# Editing a nanobody against a RelE/ParE family toxin

The target was a type II toxin-antitoxin system RelE/ParE family toxin from a Chloroflexota bacterium.

Target sequence: MSYRLGISSSAEREMRALSKDILQRIHQRISRLQEQPFAAGTRKLAGGSGYRVRVGDYRIIYVVDQADPAVTIVHVRHRREAYR

Starting nanobody, numbered sequentially like the target: QVQLVESGGGLVQAGGSLRLSCAVSGRTSNIKAMGWFRQAPGKEREFVATINWSIGLTLYADSVKGRFTISRDTAKNMVFLQMNSLKIEDTALYYCAVGEGGDYWHTNAKRGYDYWGQGTQVTVSS

Computed backbone of the complex, before any changes:
Amino acid sequence: MSYRLGISSSAEREMRALSKDILQRIHQRISRLQEQPFAAGTRKLAGGSGYRVRVGDYRIIYVVDQADPAVTIVHVRHRREAYR
Amino acid sequence: QVQLVESGGGLVQAGGSLRLSCAVSGRTSNIKAMGWFRQAPGKEREFVATINWSIGLTLYADSVKGRFTISRDTAKNMVFLQMNSLKIEDTALYYCAVGEGGDYWHTNAKRGYDYWGQGTQVTVSS
């Protein structure tokens, strides 16, 4: 089953600021999340339906609605900023 | 309003290539995604490819992965579909679509796309 993919305005803005190399790697990871949002390397965030995966020094923060089904990319942040 | 005009369709032999173009005119400041969909006779309109307008993230239907490439020219408000290694089953009316909605870009023809072109016919012969 393939999830619908959404990208928040915040995530789009954050991704526009990334170098081409990092953006390409994040793009590939997002495509995998659409197919397997809970695959190895995902980590559930406290306090809700939020999840994260690592891509280099960055985190992709997303939510999953299994009933839709949908994956929404909420943030793409450097690891030092992910919890602030 | 937004208007969409597709071009580049035609008759091609199996194994051949075509490049579809879609020009967007009117109010273009709110484009969030553009996509290509297709409809063969007697079938539902199906997803082919989509591209997020601001960051260029692409998604493809499994049936076209590795053969088709969606691209965009944001300065000209155009989207393209390069179709290689065409098969008879790729024969369809191909539609360009624009989504202006919210936080989503979608693979579903019934959601997330607000304006549609009239379509351009692609016919693949043996």

Every structure and binding outcome here came from prediction, not measurement.

## Trial 1: I55V and Y104H

When the binder took on I55V and Y104H, its predicted engagement with the target was enhanced. The starting design had no reliable docking position. Now V55 in CDR2 packed against the target's helical E12 and M15, and H104 in CDR3 against target S8. Neither edit could be credited alone, and both entered the running best.

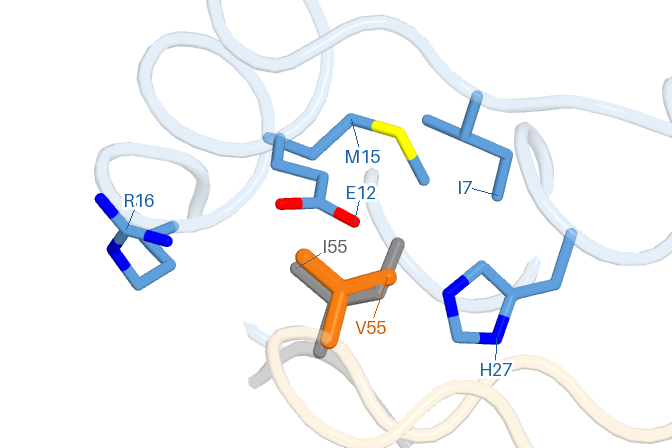
Binder edit I55V with target I7, E12, M15, R16 and H27, showing the old side chain in gray, the new in orange and target residues in blue. Each close-up shows one of several predicted models, with close polar atoms joined by dashes; the discussion ignores those that don't recur across predictions.

## Trial 2: G56T and L57I

Computed for G56T with L57I: much weaker binding. In CDR2, G56 had grazed target H27, while L57 had packed against target I7, H27 and I30. The variant could not be placed with confidence. Two side chains branching close to the backbone may have distorted the loop.

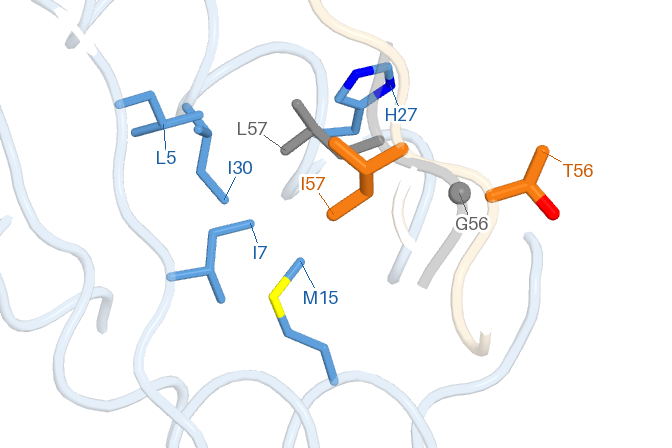
Binder edits L57I and G56T with target L5, I7, M15, H27 and I30.

## Trial 3: S54Q and N108V

S54Q with N108V was likely, relative to the running best, to be very detrimental to binding. S54 in CDR2 had touched target E12 and hydrogen-bonded to R16, while N108 in CDR3 had brushed target S2, Y3, R4 and Q34. No dependable complex emerged, and either edit could have been responsible.

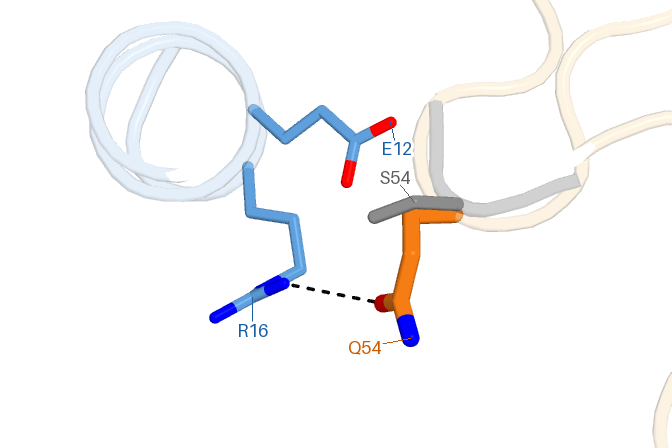
Binder edit S54Q with target E12 and R16.

## Trial 4: T107L

Here was the deal with T107L: it was predicted to bind better. Threonine at this CDR3 position had only skimmed target R4 and L5. Leucine packed against target L5 and I7 and formed a backbone-to-backbone hydrogen bond with L5, suggesting that its hydrophobic side chain seated the loop along the target's strand.

Binder H106 gained packing on target L5 and A70, and V55 on R16. Binder S54 lost its firm contacts with target E12 and R16, and W105 left L5. T107L joined the running best.

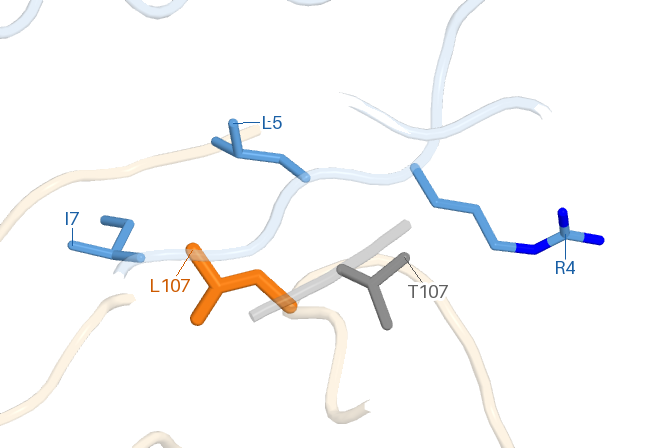
Binder edit T107L with target R4, L5 and I7.

## Trial 5: K32W and H106L

For mutant K32W/H106L, modelled binding was greatly diminished. K32 in CDR1 had formed a salt bridge with target E12, which uncharged tryptophan hardly reached. Binder H106 had covered target R4, L5 and A70, but leucine kept only R4. Binder L57 also lost target I30, and binder R111 approached the like-charged R4. New bonds from S54 to target E12 and R111 to target D68 apparently could not compensate.

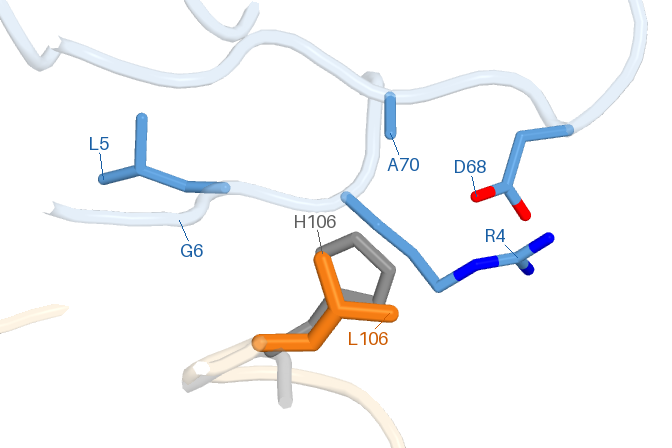
Binder edit H106L with target R4, L5, G6, D68 and A70.

## Trial 6: H106F and N108T

I would call H106F with N108T a heavy loser for predicted binding. Binder N108 had been hydrogen-bonding to the backbone of target Y3 and L5 and packing on R4, beside the H106 contacts. The variant had no trustworthy binding position. Threonine may have been too short for those bonds, though the edits were not tested separately.

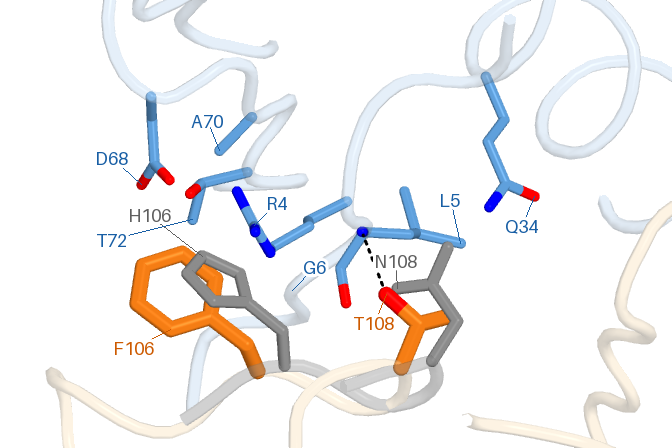
Binder edits H106F and N108T with target R4, L5, G6, Q34, D68, A70 and T72.

## Trial 7: L57D

When the binder took on L57D, its predicted engagement was severely impaired. Leucine had rested on the target's helical H27 and I30, and with aspartate the docking became uncertain. Burying a charge against this largely nonpolar patch was probably costly.

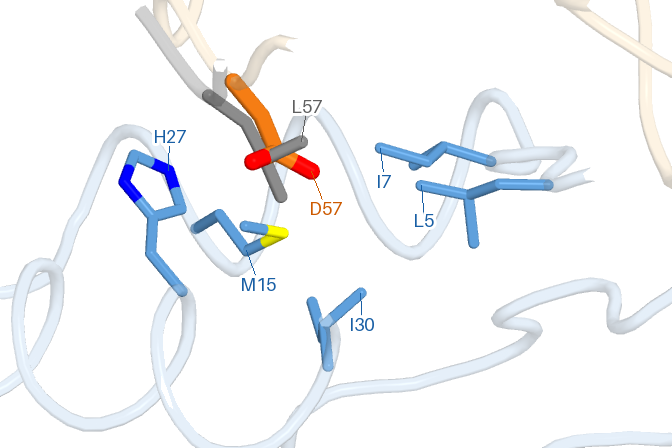
Binder edit L57D with target L5, I7, M15, H27 and I30.

## Trial 8: N108E

Computed for N108E: far weaker binding. Asparagine's bonds to the target's Y3 and L5 backbone gave way to no credible complex. Its amide can both donate and accept hydrogen bonds, whereas the longer glutamate side chain only accepts. The neighbouring positive charge of target R4 was seemingly no remedy.

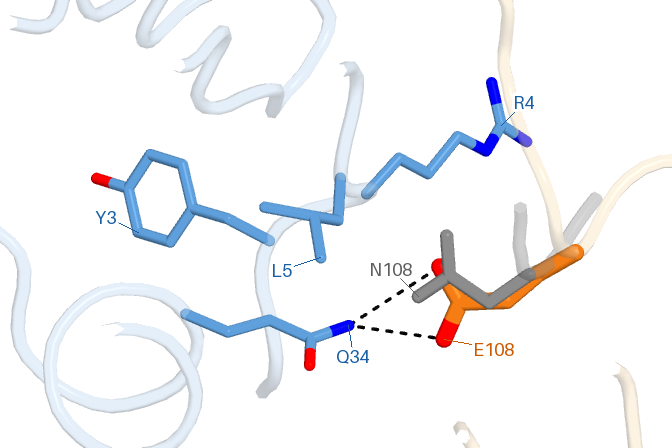
Binder edit N108E with target Y3, R4, L5 and Q34.

## Trial 9: L107G and N108Q

L107G with N108Q was likely to be detrimental to binding, relative to the running best. Glycine lost leucine's packing and backbone bond, scarcely meeting target L5. Glutamine still touched target R4 but made neither of asparagine's backbone bonds. Binder H106 lost its packing too, while W105 reached target I7 and R111 neared target R4. Together, the edits appeared to loosen CDR3 from the strand.

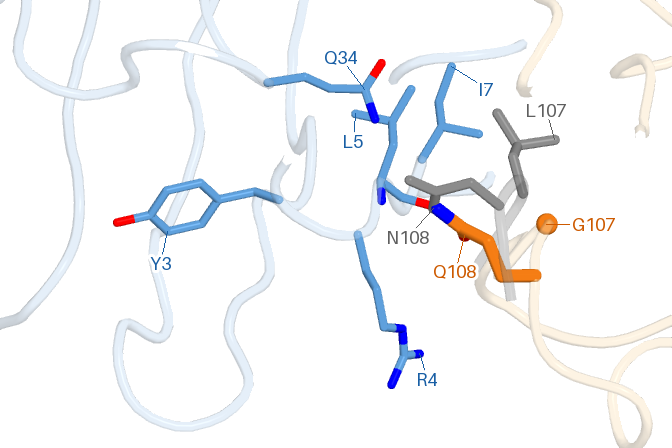
Binder edits N108Q and L107G with target Y3, R4, L5, I7 and Q34.

## Trial 10: N52T and H106F

The deal with N52T plus H106F was that predicted binding stayed about the same. In CDR2, threonine lost N52's hydrogen bond to target E12 and only brushed I7, but binder S54 picked up a bond to E12. F106 kept histidine's contacts and added target G6. Phenylalanine thus seemed tolerable, pointing toward N108T as the trouble in trial 6. The running best stayed unchanged.

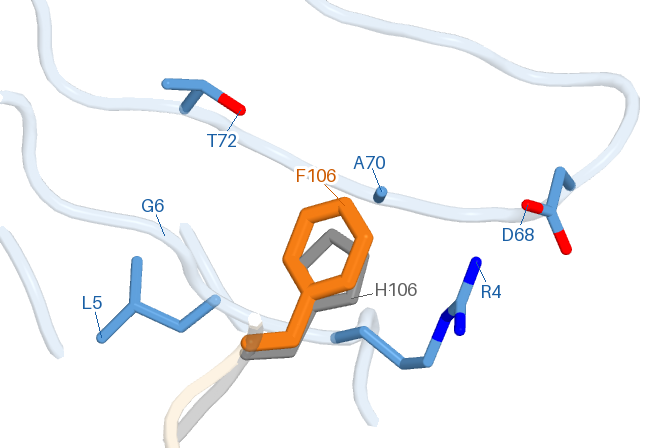
Binder edit H106F with target R4, L5, G6, D68, A70 and T72.

## Trial 11: N108G

For mutant N108G, computed binding was sharply diminished. Glycine made no lasting target contact, giving up both bonds to the target's backbone and the packing on R4. Binder V55 and L59 lost target R16 and L5, respectively, while L57 reached L5 and D62 bonded to target S2. This single edit suggested that the asparagine side chain was an anchor.

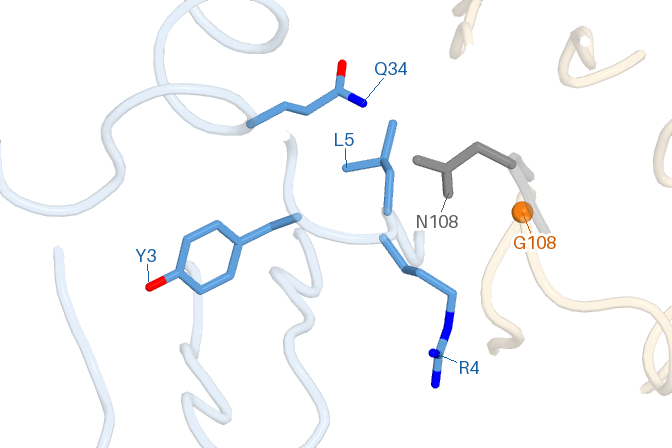
Binder edit N108G with target Y3, R4, L5 and Q34.

## Trial 12: L59N and H106W

I would call L59N with H106W a major loser for modelled binding. In CDR2, position 59 traded packing on target L5 for a hydrogen bond to Q34. W106 kept histidine's contacts and added target G6, and binder S54 bonded to target R16. Lost hydrophobic cover, tryptophan's bulk or binder R111's approach to the like-charged target R4 might each have hurt.

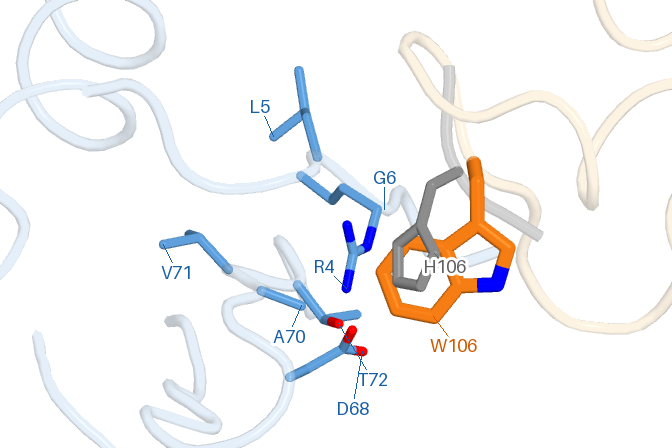
Binder edit H106W with target R4, L5, G6, D68, A70, V71 and T72.

## Trial 13: S54Y

When the binder took on S54Y, its predicted engagement was impaired. Serine had lightly touched target E12 and R16, whereas tyrosine packed on R16. The contacts did not explain the decline, although a large ring may have fitted poorly beside the helix.

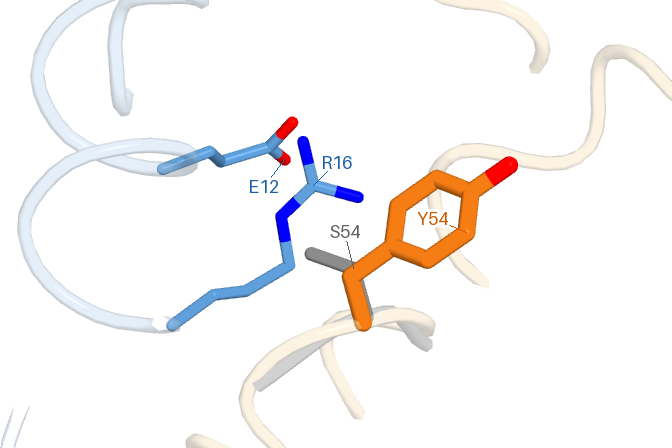
Binder edit S54Y with target E12 and R16.

## Trial 14: V55I

Computed for V55I: essentially unaltered binding. The restored isoleucine kept packing on target M15 and R16, lost E12 and hydrogen-bonded through its backbone to target H27. Either branched hydrophobic residue seemed to suit, hinting that Y104H had mattered in trial 1. The running best retained valine.

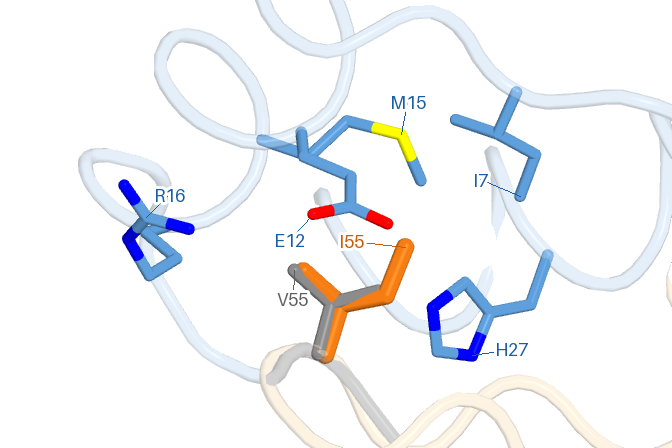
Binder edit V55I with target I7, E12, M15, R16 and H27.

## Trial 15: K32R and N52M

K32R with N52M was likely, relative to the running best, to be highly beneficial for binding. Arginine kept lysine's salt bridge to target E12 and added a hydrogen bond to the backbone of I7, as its broad, multi-donor tip allows. Methionine exchanged asparagine's bond to E12 for packing on I7 and E12. Binder S54 gained a bond to E12, while L107 left I7.

The pair may have helped by gripping the target's strand and helix together, but their shares were unknown. Both entered the running best.

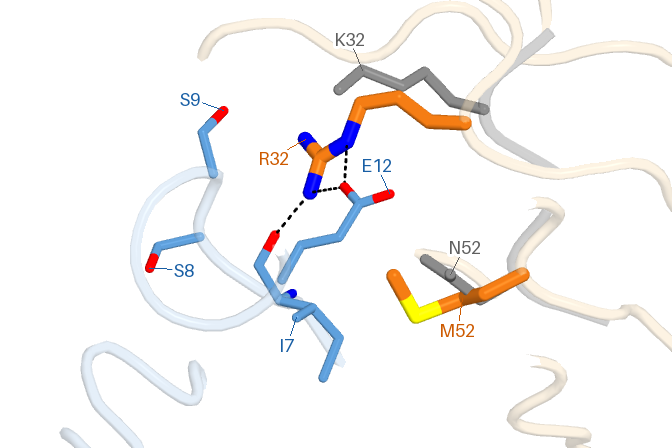
Binder edits K32R and N52M with target I7, S8, S9 and E12.

## Trial 16: S54E and N108E

Here was the deal with S54E plus N108E: it was predicted to bind far worse. E54 stayed on target R16 but lost serine's bond to E12, a like charge. E108 retained target R4 and the L5 backbone bond but lost Y3. Binder R32, L57 and K65 lost their links to target I7, I30 and E35, respectively. New contacts from binder W105 and L107 to target I7 apparently fell short.

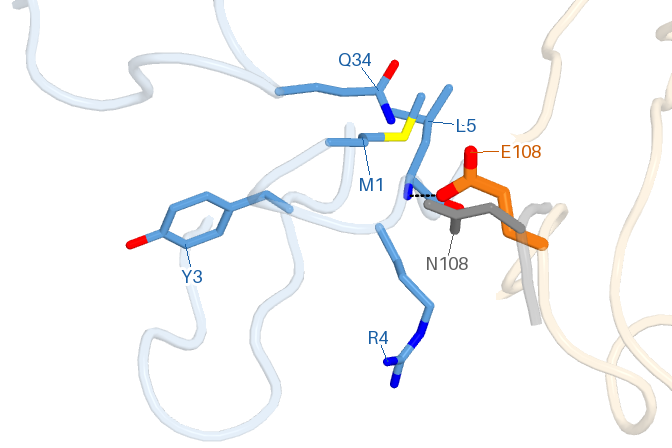
Binder edit N108E with target M1, Y3, R4, L5 and Q34.

## What the target wanted

The best design came from trial 15 and carried K32R, N52M, I55V, Y104H and T107L. It had a confidently modelled interface and far better predicted binding than the start.

Final sequence: QVQLVESGGGLVQAGGSLRLSCAVSGRTSNIRAMGWFRQAPGKEREFVATIMWSVGLTLYADSVKGRFTISRDTAKNMVFLQMNSLKIEDTALYYCAVGEGGDHWHLNAKRGYDYWGQGTQVTVSS

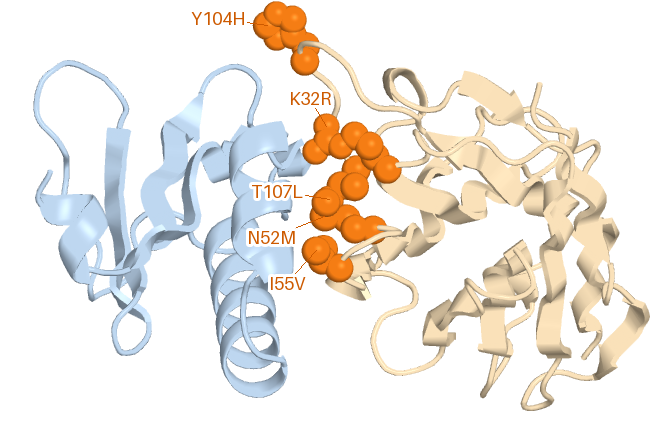
The final complex, with the target in pale blue, the binder in pale orange and side chains differing from the start as orange spheres.

Along the target's Y3 to L5 stretch, the predictions favored a CDR3 with asparagine at 108 for backbone bonds, leucine at 107 for packing, and histidine or perhaps phenylalanine at 106. Around target I7 and E12, they favored the binder's positive R32 together with the flexible, nonpolar M52, and a small serine at 54.

On the helices, they favored valine or isoleucine at binder position 55 against target M15 and R16, and leucine at 57 against H27 and I30. Binder L59 covered target L5 and Q34, while framework D62 and K65, never edited, met target S2 and E35.

Above all, the predictions argued against replacing binder N108, since every variant that did so fared worse. They also disfavored aspartate at 57 and tyrosine at 54 and, on evidence from paired edits only, removing the charge at 32 or the hydrophobic side chains at 59 and 107.